# Substitutions in a minibinder for a Chlorobium RsbRD domain

The target is the RsbT co-antagonist protein RsbRD N-terminal domain-containing protein from Chlorobium.

Target sequence: MKSNWQQILGERKSAILEQWLQSALALFPEKMASGTPTGEALLEGMSMVLDNFDGNGESCGEGINSIARIFAVQPLRPSVALSLFPLLGELIMEKAPASADTRALKARIDAITFEAFDRFLENREKIYQLKVEETRSQLHMLLRSTVS

Starting binder, 88 residues: MERTRRQIVRRLRLAGEEELAERVASASDDEFYGLLSGVVGEAFGLGPPFPEERPDNVELVKKNYDMYALIALLFLDSVILARRRRRR

A model of the two together, with the target as the first chain:
Amino acid sequence: MKSNWQQILGERKSAILEQWLQSALALFPEKMASGTPTGEALLEGMSMVLDNFDGNGESCGEGINSIARIFAVQPLRPSVALSLFPLLGELIMEKAPASADTRALKARIDAITFEAFDRFLENREKIYQLKVEETRSQLHMLLRSTVS
Amino acid sequence: MERTRRQIVRRLRLAGEEELAERVASASDDEFYGLLSGVVGEAFGLGPPFPEERPDNVELVKKNYDMYALIALLFLDSVILARRRRRR
Repeated sequence: MKSNWQQILGERKSAILEQWLQSALALFPEKMASGTPTGEALLEGMSMVLDNFDGNGESCGEGINSIARIFAVQPLRPSVALSLFPLLGELIMEKAPASADTRALKARIDAITFEAFDRFLENREKIYQLKVEETRSQLHMLLRSTVS
Repeated sequence: MERTRRQIVRRLRLAGEEELAERVASASDDEFYGLLSGVVGEAFGLGPPFPEERPDNVELVKKNYDMYALIALLFLDSVILARRRRRR
């Protein structure tokens, strides 16, 4: 049996998703609109997280990775990007009934936040690796043209 | 790959880059991978121009296609604007 947080999110998903998406879009250095490719990718990842909130399945992790990847590409501080997940906890709390298990929510948000940190680091490392490879390729071409 | 190609073409046309959009739409698969490498390199701040043909990069793009596609789509507008500034 899934926890009651999955049921609460099912009832409130659209409102939470919209608020969460707008908060994420506001973190970009330039205002980002929801209709852009970035906004649509965020929405898809966020929907996966909410739809699989109580699950330990790969679908929640895929949603977390999608969000983390988008912010890892952006020139944002890790603390700014990761703040989205504690914020999700606050948005859920605002929609929750008074009897809701707030300790369970906090524990789940912490788990999601730590997973997001891992995914953020992995994506940033891959991005830096690709940057190094692109730089090396460009230098290789320049050396070839000057030596020959 | 067709989905990303269509997204890039659409974005280029919205930005008024019709000639580049047509080049992307008609590009061979290897040429498209090279175009992605070029956009991503510029997003990384690597200087232009670089050769249209980057054989070493085609395999790198293929191995990392999802990341290249994401970076290209996210930074395409800034790359277009940077290229326009250099043409002035």

The structures here are computer models, so every effect on binding is a prediction, not a measurement.

## The binder's first helix and target Pro37

Design 1 makes the substitution Arg11→Lys in the binder's first helix, where the arginine rests against target Pro37. The change seems to help predicted binding. Lys11 only grazes Pro37, while binder Leu70 picks up target Ile70 and Val73, binder Leu81 reaches target Glu30, and binder Phe75 leaves Val73. The lysine's own contacts do not explain the gain. This design becomes the template, the best so far, on which further substitutions are made.

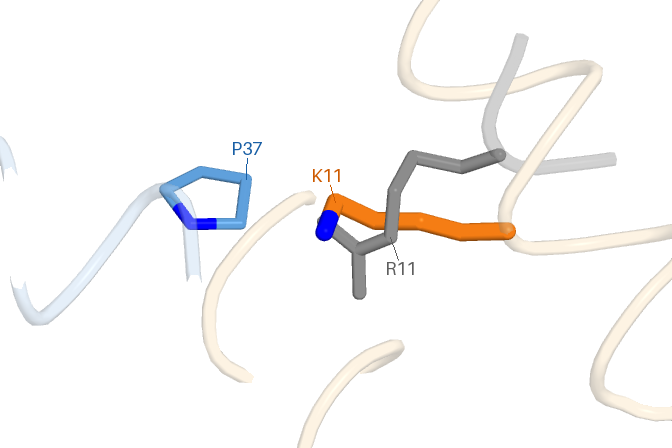
Arg11→Lys beside target Pro37, with the old side chain gray, the new one orange and the target blue. Each close-up shows one of several predicted models, with close polar atoms joined by dashes; some don't hold up in repeat predictions, and the text doesn't count them.

Design 2 combines Gln7→Leu, Glu42→Val and Glu53→Pro. Gln7 brushes target Pro37, and neither glutamate has a lasting contact. Predicted binding strength seems about level with the template. None of the new residues engages the target, which may be why they matter little. The template stays.

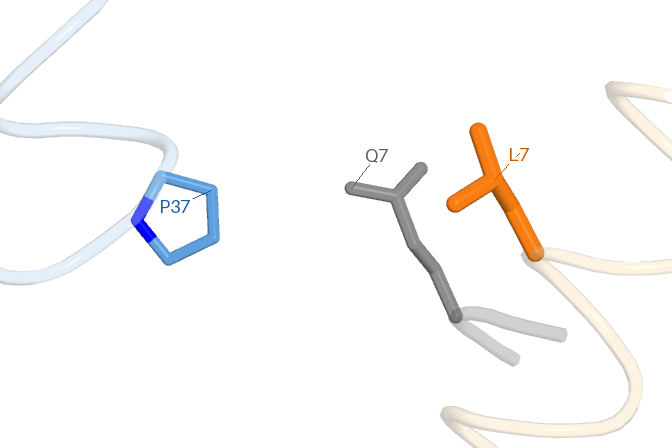
Gln7→Leu near target Pro37.

## The target helix from Lys126 to Met141

Design 3 pairs Leu46→Phe with Asn64→Asp. Leu46, in a binder loop, lies against target Glu134 and Thr135. Asn64, in the fourth helix, hydrogen-bonds to target Lys126 and touches Leu130. The model output is severely impaired binding, with no reliable placement of the binder. The ring may crowd the loop, or the new charge may sit poorly beside Leu130, but the two effects cannot be separated.

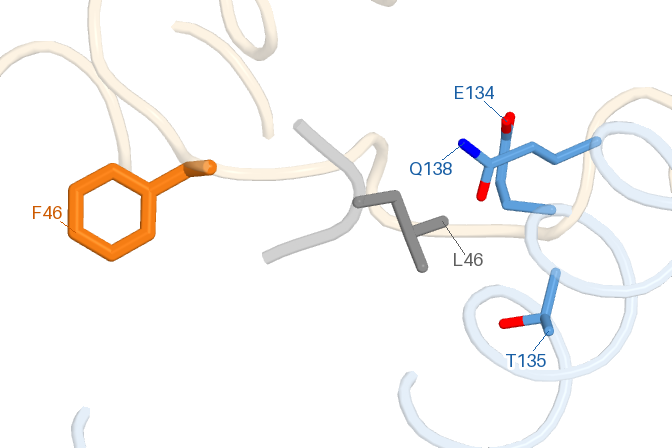
Leu46→Phe overlaid on the template's pose, with target Glu134, Thr135 and Gln138.

Design 4 carries Phe44→Met, Phe50→Leu and Leu70→Arg. Phe44, in the third helix, covers target Ile127, Leu130, Lys131 and Glu134. Loop residue Phe50 has no stable contact, and Leu70 sits on target Arg69, Ile70 and Val73. Computed binding is far weaker, and no dependable complex emerges. Losing the ring at 44 could be responsible, as could putting a positive charge on a largely nonpolar patch next to Arg69.

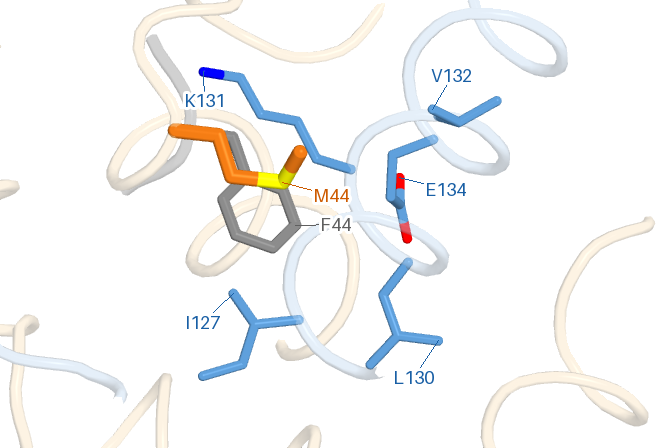
Phe44→Met overlaid on the template's pose, with target Ile127, Leu130, Lys131, Val132 and Glu134.

Design 5 introduces Gly41→Arg in the third helix and Leu81→Met in the fourth. Gly41 makes no lasting contact, and Leu81 touches target Glu30. I'd call the pair a predicted winner. Arg41 forms a salt bridge with target Glu134, the partner binder Arg54 now loses, and hydrogen-bonds to Ser137. Met81 only skims target Glu30 and Lys31, and binder Phe50 gains target Met141. Charge pairing is a plausible reason, though neither substitution is tested alone. Both enter the template.

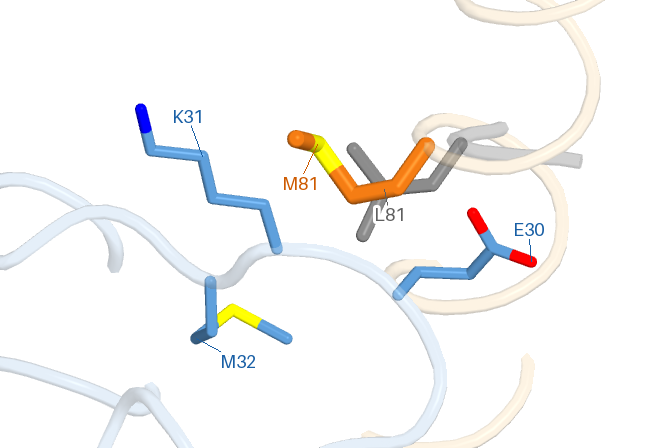
Leu81→Met beside target Glu30, Lys31 and Met32.

Design 6 tests Phe50→Ile, replacing the ring that now meets target Met141. The change seems to do almost nothing to predicted binding. Ile50 has no persistent contact, while binder Arg41 reaches target Gln138 and binder Asp77 hydrogen-bonds to the backbone of target Thr38. The Met141 contact looks dispensable, and the template keeps Phe50.

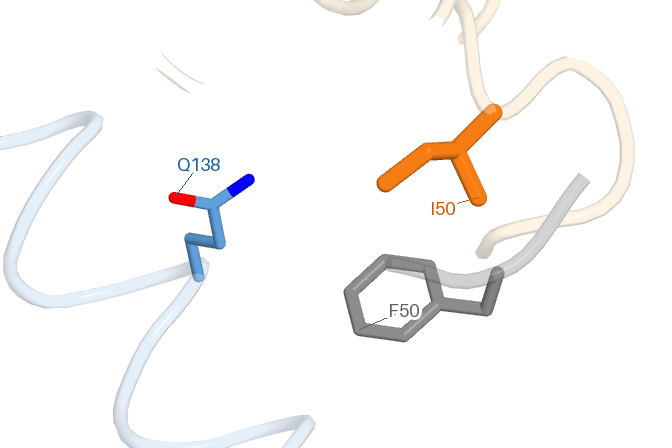
Phe50→Ile near target Gln138, with the template overlaid on the variant's pose.

Design 7 makes Asn64→Val, Tyr68→Lys and Ala82→His, all in the fourth helix. Asn64 contacts target Lys126 and Leu130, Tyr68 lies on Leu130 and Glu134 and hydrogen-bonds to the latter, and Ala82 touches target Glu30. Predicted binding strength seems far lower than for the template. The model settles on no trustworthy arrangement, so the blame cannot be assigned from contacts.

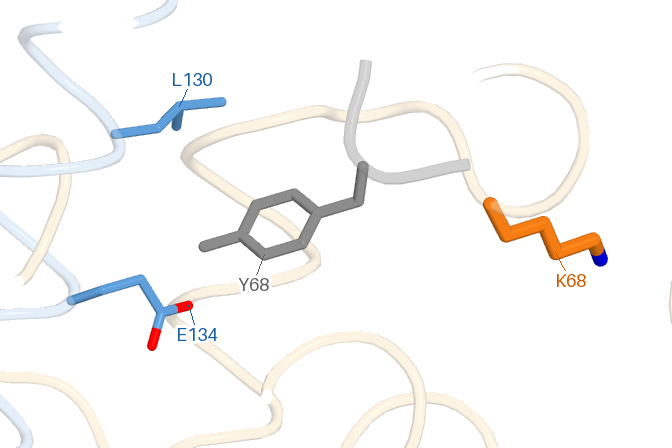
Tyr68→Lys overlaid on the template's pose, with target Leu130 and Glu134.

Design 8 joins Phe44→Met to Arg85→Leu. Phe44 spans target Ile127, Leu130, Lys131 and Glu134, while Arg85, near the binder's C-terminus, forms a salt bridge with target Glu30. The model output is impaired binding. Met44 retains only Leu130 and Lys131, and Leu85 touches Glu30 but cannot pair with its charge. Either loss could account for the decline.

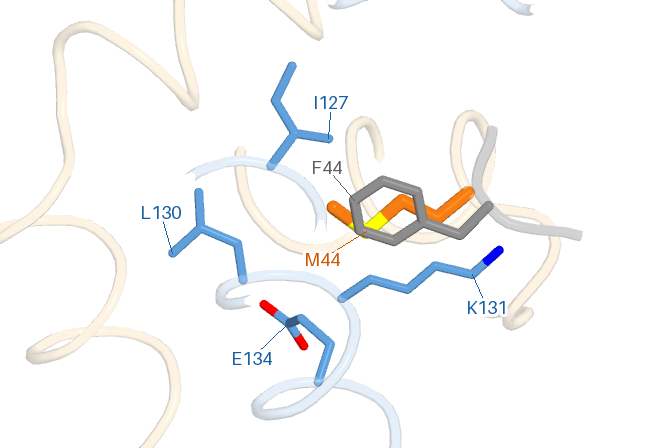
Phe44→Met among target Ile127, Leu130, Lys131 and Glu134.

Design 9 tries Arg41→His, where the arginine pairs with target Glu134 and hydrogen-bonds to Ser137. Computed binding is weaker. His41 hydrogen-bonds to Glu134 and touches Gln138, but the salt bridge is gone. A shorter, mostly neutral side chain is probably a poorer partner for the carboxylate, and Arg41 stays.

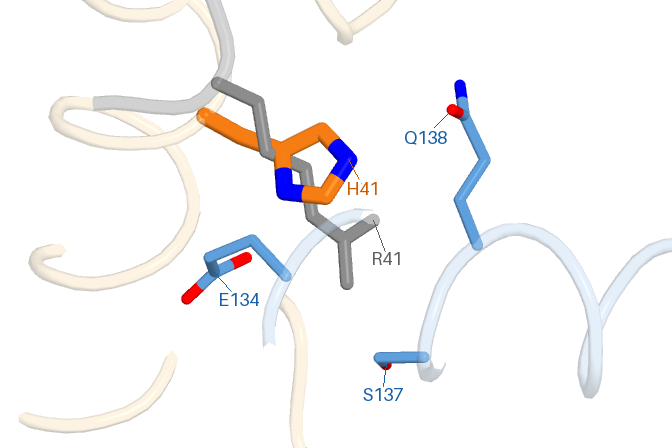
Arg41→His with target Glu134, Ser137 and Gln138.

Design 10 makes Tyr68→Lys alone, replacing the ring that covers target Leu130 and hydrogen-bonds to Glu134. I'd call it a heavy loser in the prediction, which finds no convincing bound position. This substitution could by itself explain design 7. Although lysine might pair with Glu134, this site apparently needs what tyrosine offers, a broad nonpolar face tipped with a hydroxyl.

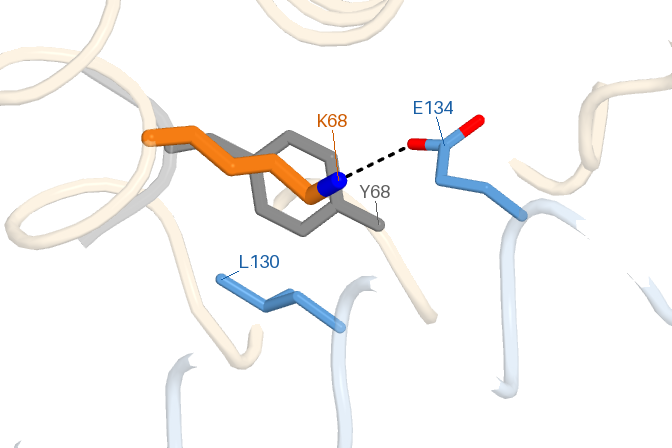
Tyr68→Lys with target Leu130 and Glu134.

## The binder's loop and the start of its fourth helix

Design 11 makes Phe50→Tyr at the loop position touching target Met141. The added hydroxyl seems to leave predicted binding about where it was. Like isoleucine, Tyr50 holds no regular contact, again suggesting that this position contributes little. The template is unchanged.

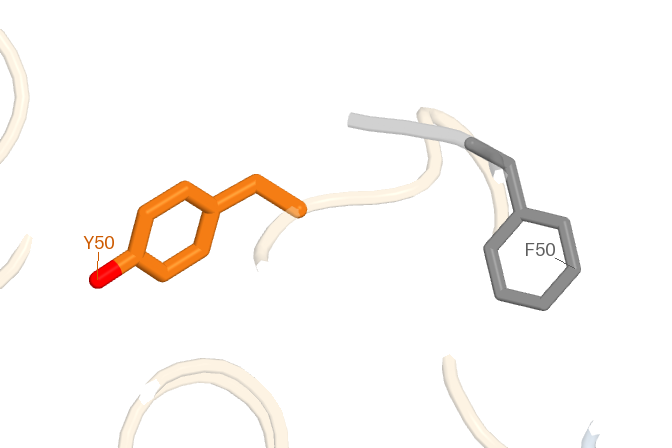
Phe50→Tyr, with the template overlaid on the variant's pose and no target residue close enough to draw.

Design 12 tests Glu53→Phe early in the fourth helix, where the glutamate has no lasting target contact. Modeled binding strength seems on a par with the template. Phe53 finds no partner either, so the added nonpolar surface probably goes unused. Glu53 is retained.

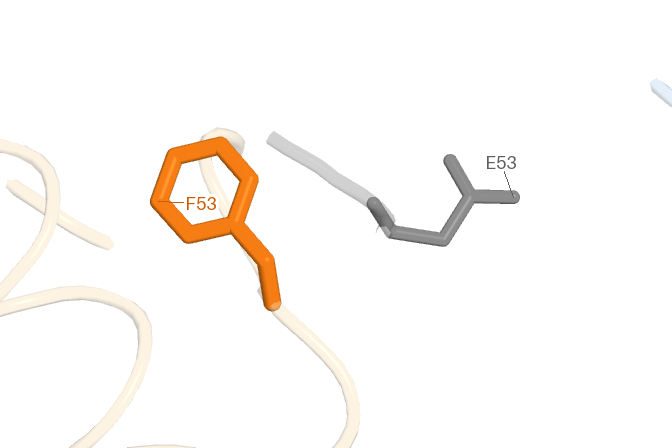
Glu53→Phe, with the template overlaid on the variant's pose and no target residue within drawing range.

Design 13 makes Asn57→Arg one turn further along, where the asparagine hydrogen-bonds to target Glu134. The model output is improved binding. Arg57 lies against Glu134 and gives it a second salt bridge, alongside that of binder Arg41. Binder Glu53 now reaches target Ser137 and Met141, while Arg41 releases Ser137 and binder Phe44 leaves target Leu130. Trading a neutral hydrogen bond for a charge pair likely drives the gain, and Arg57 joins the template.

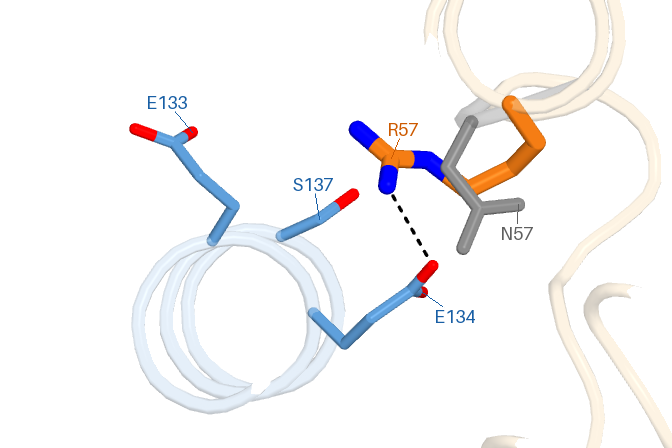
Asn57→Arg with target Glu133, Glu134 and Ser137.

## Around target Glu134 and beside the first helix

Design 14 combines Lys11→Gln, Phe44→Trp and Val79→Ala. Lys11 grazes target Pro37, Phe44 touches target Ile127, Lys131 and Glu134, and Val79 has no stable contact. Computed binding is tighter. Trp44 covers Leu130, Lys131 and Glu134, and Ala79 stays clear of the target. Gln11 and binder Gln7 both settle on Pro37, and binder Arg3 forms a salt bridge with target Glu44. The larger ring and the closer first helix may both contribute, but neither is isolated. All three substitutions pass into the template.

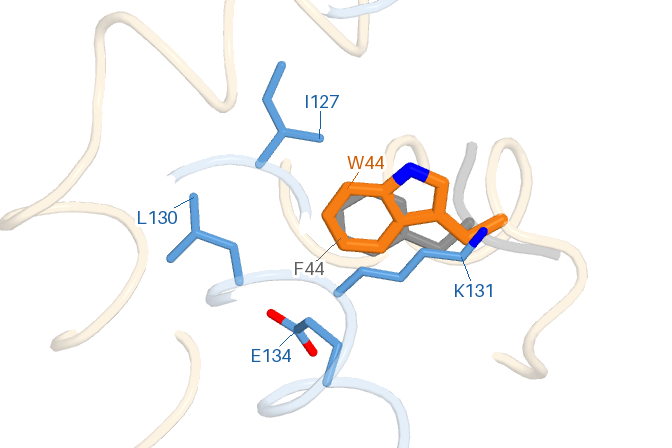
Phe44→Trp among target Ile127, Leu130, Lys131 and Glu134.

Design 15 tests Leu46→Ile, where the loop leucine rests on target Glu134. I'd call this a predicted loser. Ile46 keeps Glu134 and adds Gln138, but binder Phe50 and Glu52 lose target Leu142 and Met141, respectively, and the Arg3 salt bridge disappears. Branching nearer the backbone may shift the loop, so Leu46 stays.

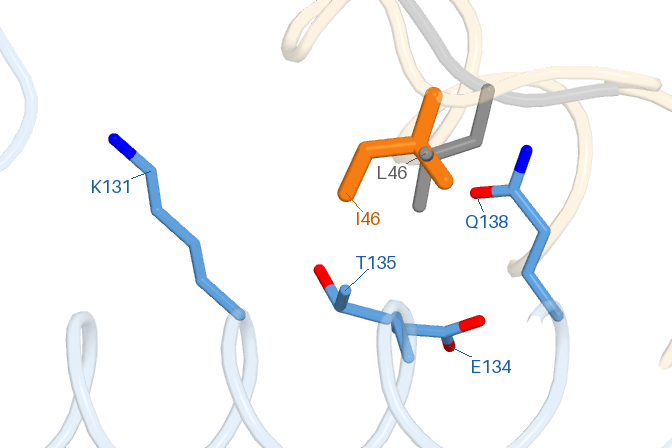
Leu46→Ile with target Lys131, Glu134, Thr135 and Gln138.

Design 16 makes Trp44→Val, replacing the ring over target Leu130, Lys131 and Glu134. The change seems to hurt predicted binding badly. Val44 reaches only Lys131, and binder Arg57 and Leu60 stop packing against target Glu134 and Leu130, respectively. Valine is probably too small to cover this surface, which agrees with the poor showing of both Met44 designs.

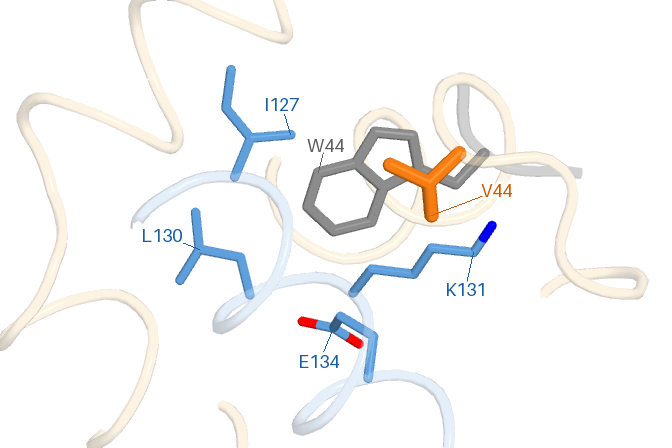
Trp44→Val among target Ile127, Leu130, Lys131 and Glu134.

Design 17 makes Arg3→Asn in the first helix, where the arginine forms a salt bridge with target Glu44. Predicted binding strength seems roughly equal to the template's. Asn3 has no sustained contact, so this outlying charge pair appears to be worth little. The template keeps Arg3.

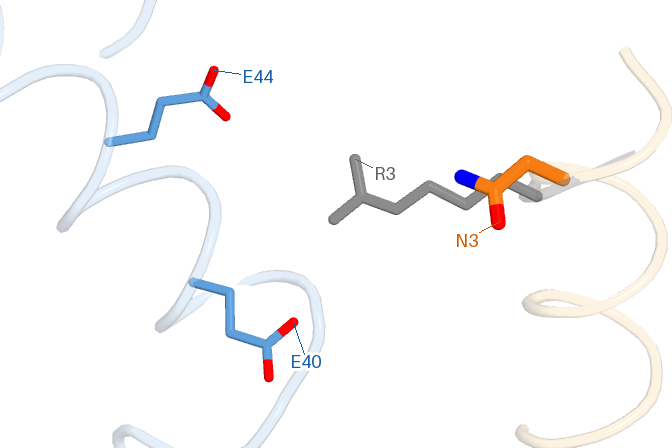
Arg3→Asn near target Glu40 and Glu44.

Design 18 tries Arg41→Phe, where the arginine both packs against target Glu134 and pairs with its charge. The model output is impaired binding. Phe41 still touches Glu134 but forms no salt bridge, and the backbone of binder Gly47 loses its hydrogen bond to target Gln138. Bulk evidently does not stand in for charge here.

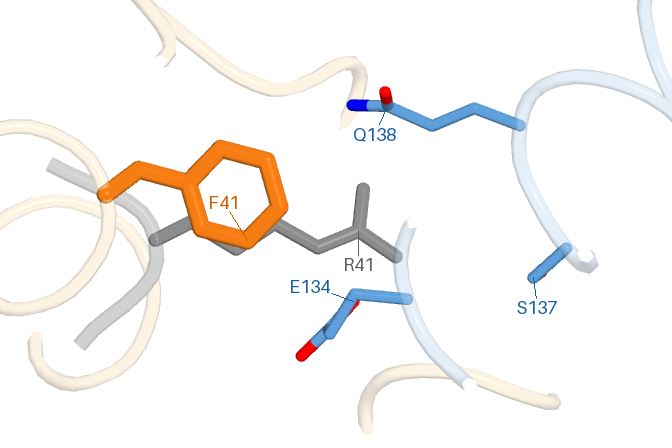
Arg41→Phe with target Glu134, Ser137 and Gln138.

Design 19 makes Arg41→Asp, again replacing a salt-bridge partner of target Glu134. Computed binding is weaker. Asp41 hydrogen-bonds to target Gln138 but puts a negative charge close to Glu134. Binder Arg54 regains its bridge to that glutamate, apparently without making up the loss. The histidine, phenylalanine and aspartate results together suggest that position 41 favors a long, positive side chain.

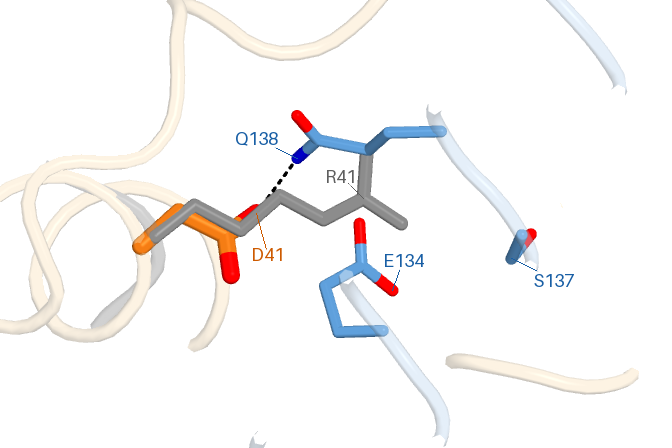
Arg41→Asp with target Glu134, Ser137 and Gln138.

## What the target asks of a binder

The best overall is design 14, which is predicted to bind far better than the start, with a well-defined modeled interface. It carries Arg11→Gln, Gly41→Arg, Phe44→Trp, Asn57→Arg, Val79→Ala and Leu81→Met.

Final binder: MERTRRQIVRQLRLAGEEELAERVASASDDEFYGLLSGVVREAWGLGPPFPEERPDRVELVKKNYDMYALIALLFLDSAIMARRRRRR

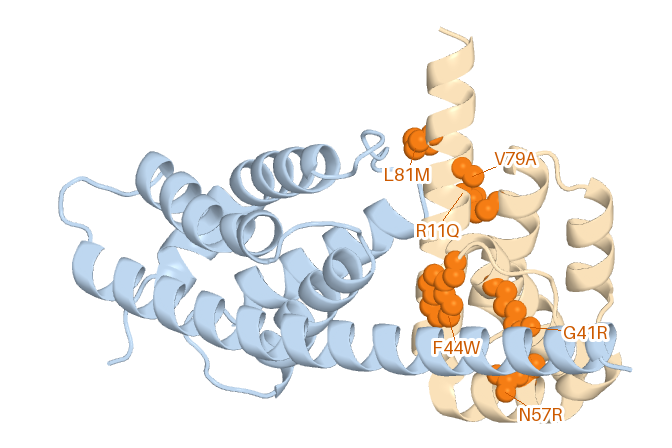
The final complex, with the target pale blue, the binder pale orange and side chains that differ from the start as orange spheres.

The predictions favor a binder built around target Glu134 and the neighboring Leu130 and Lys131. Arginines at binder positions 41 and 57 pair with the glutamate, a large aromatic at 44 covers all three residues, and tyrosine at 68 combines packing with a hydrogen bond. Leucine is preferred to isoleucine at 46.

A second patch rests binder Leu70, Ile71 and Leu74 on target Val73 and its surroundings, with binder Asp77 hydrogen-bonded to target Thr38 and binder Arg85 paired with target Glu30. These positions, like Asn64, are never varied alone, so their needs are less certain. Positions 3 and 50 look tolerant, as does 53 when tested before Arg57 is in place.

The predictions argue against neutral or acidic residues at 41, a small side chain at 44 and lysine at 68. A positive charge near Glu134 appears useful, provided it does not displace a ring that covers the surface around it.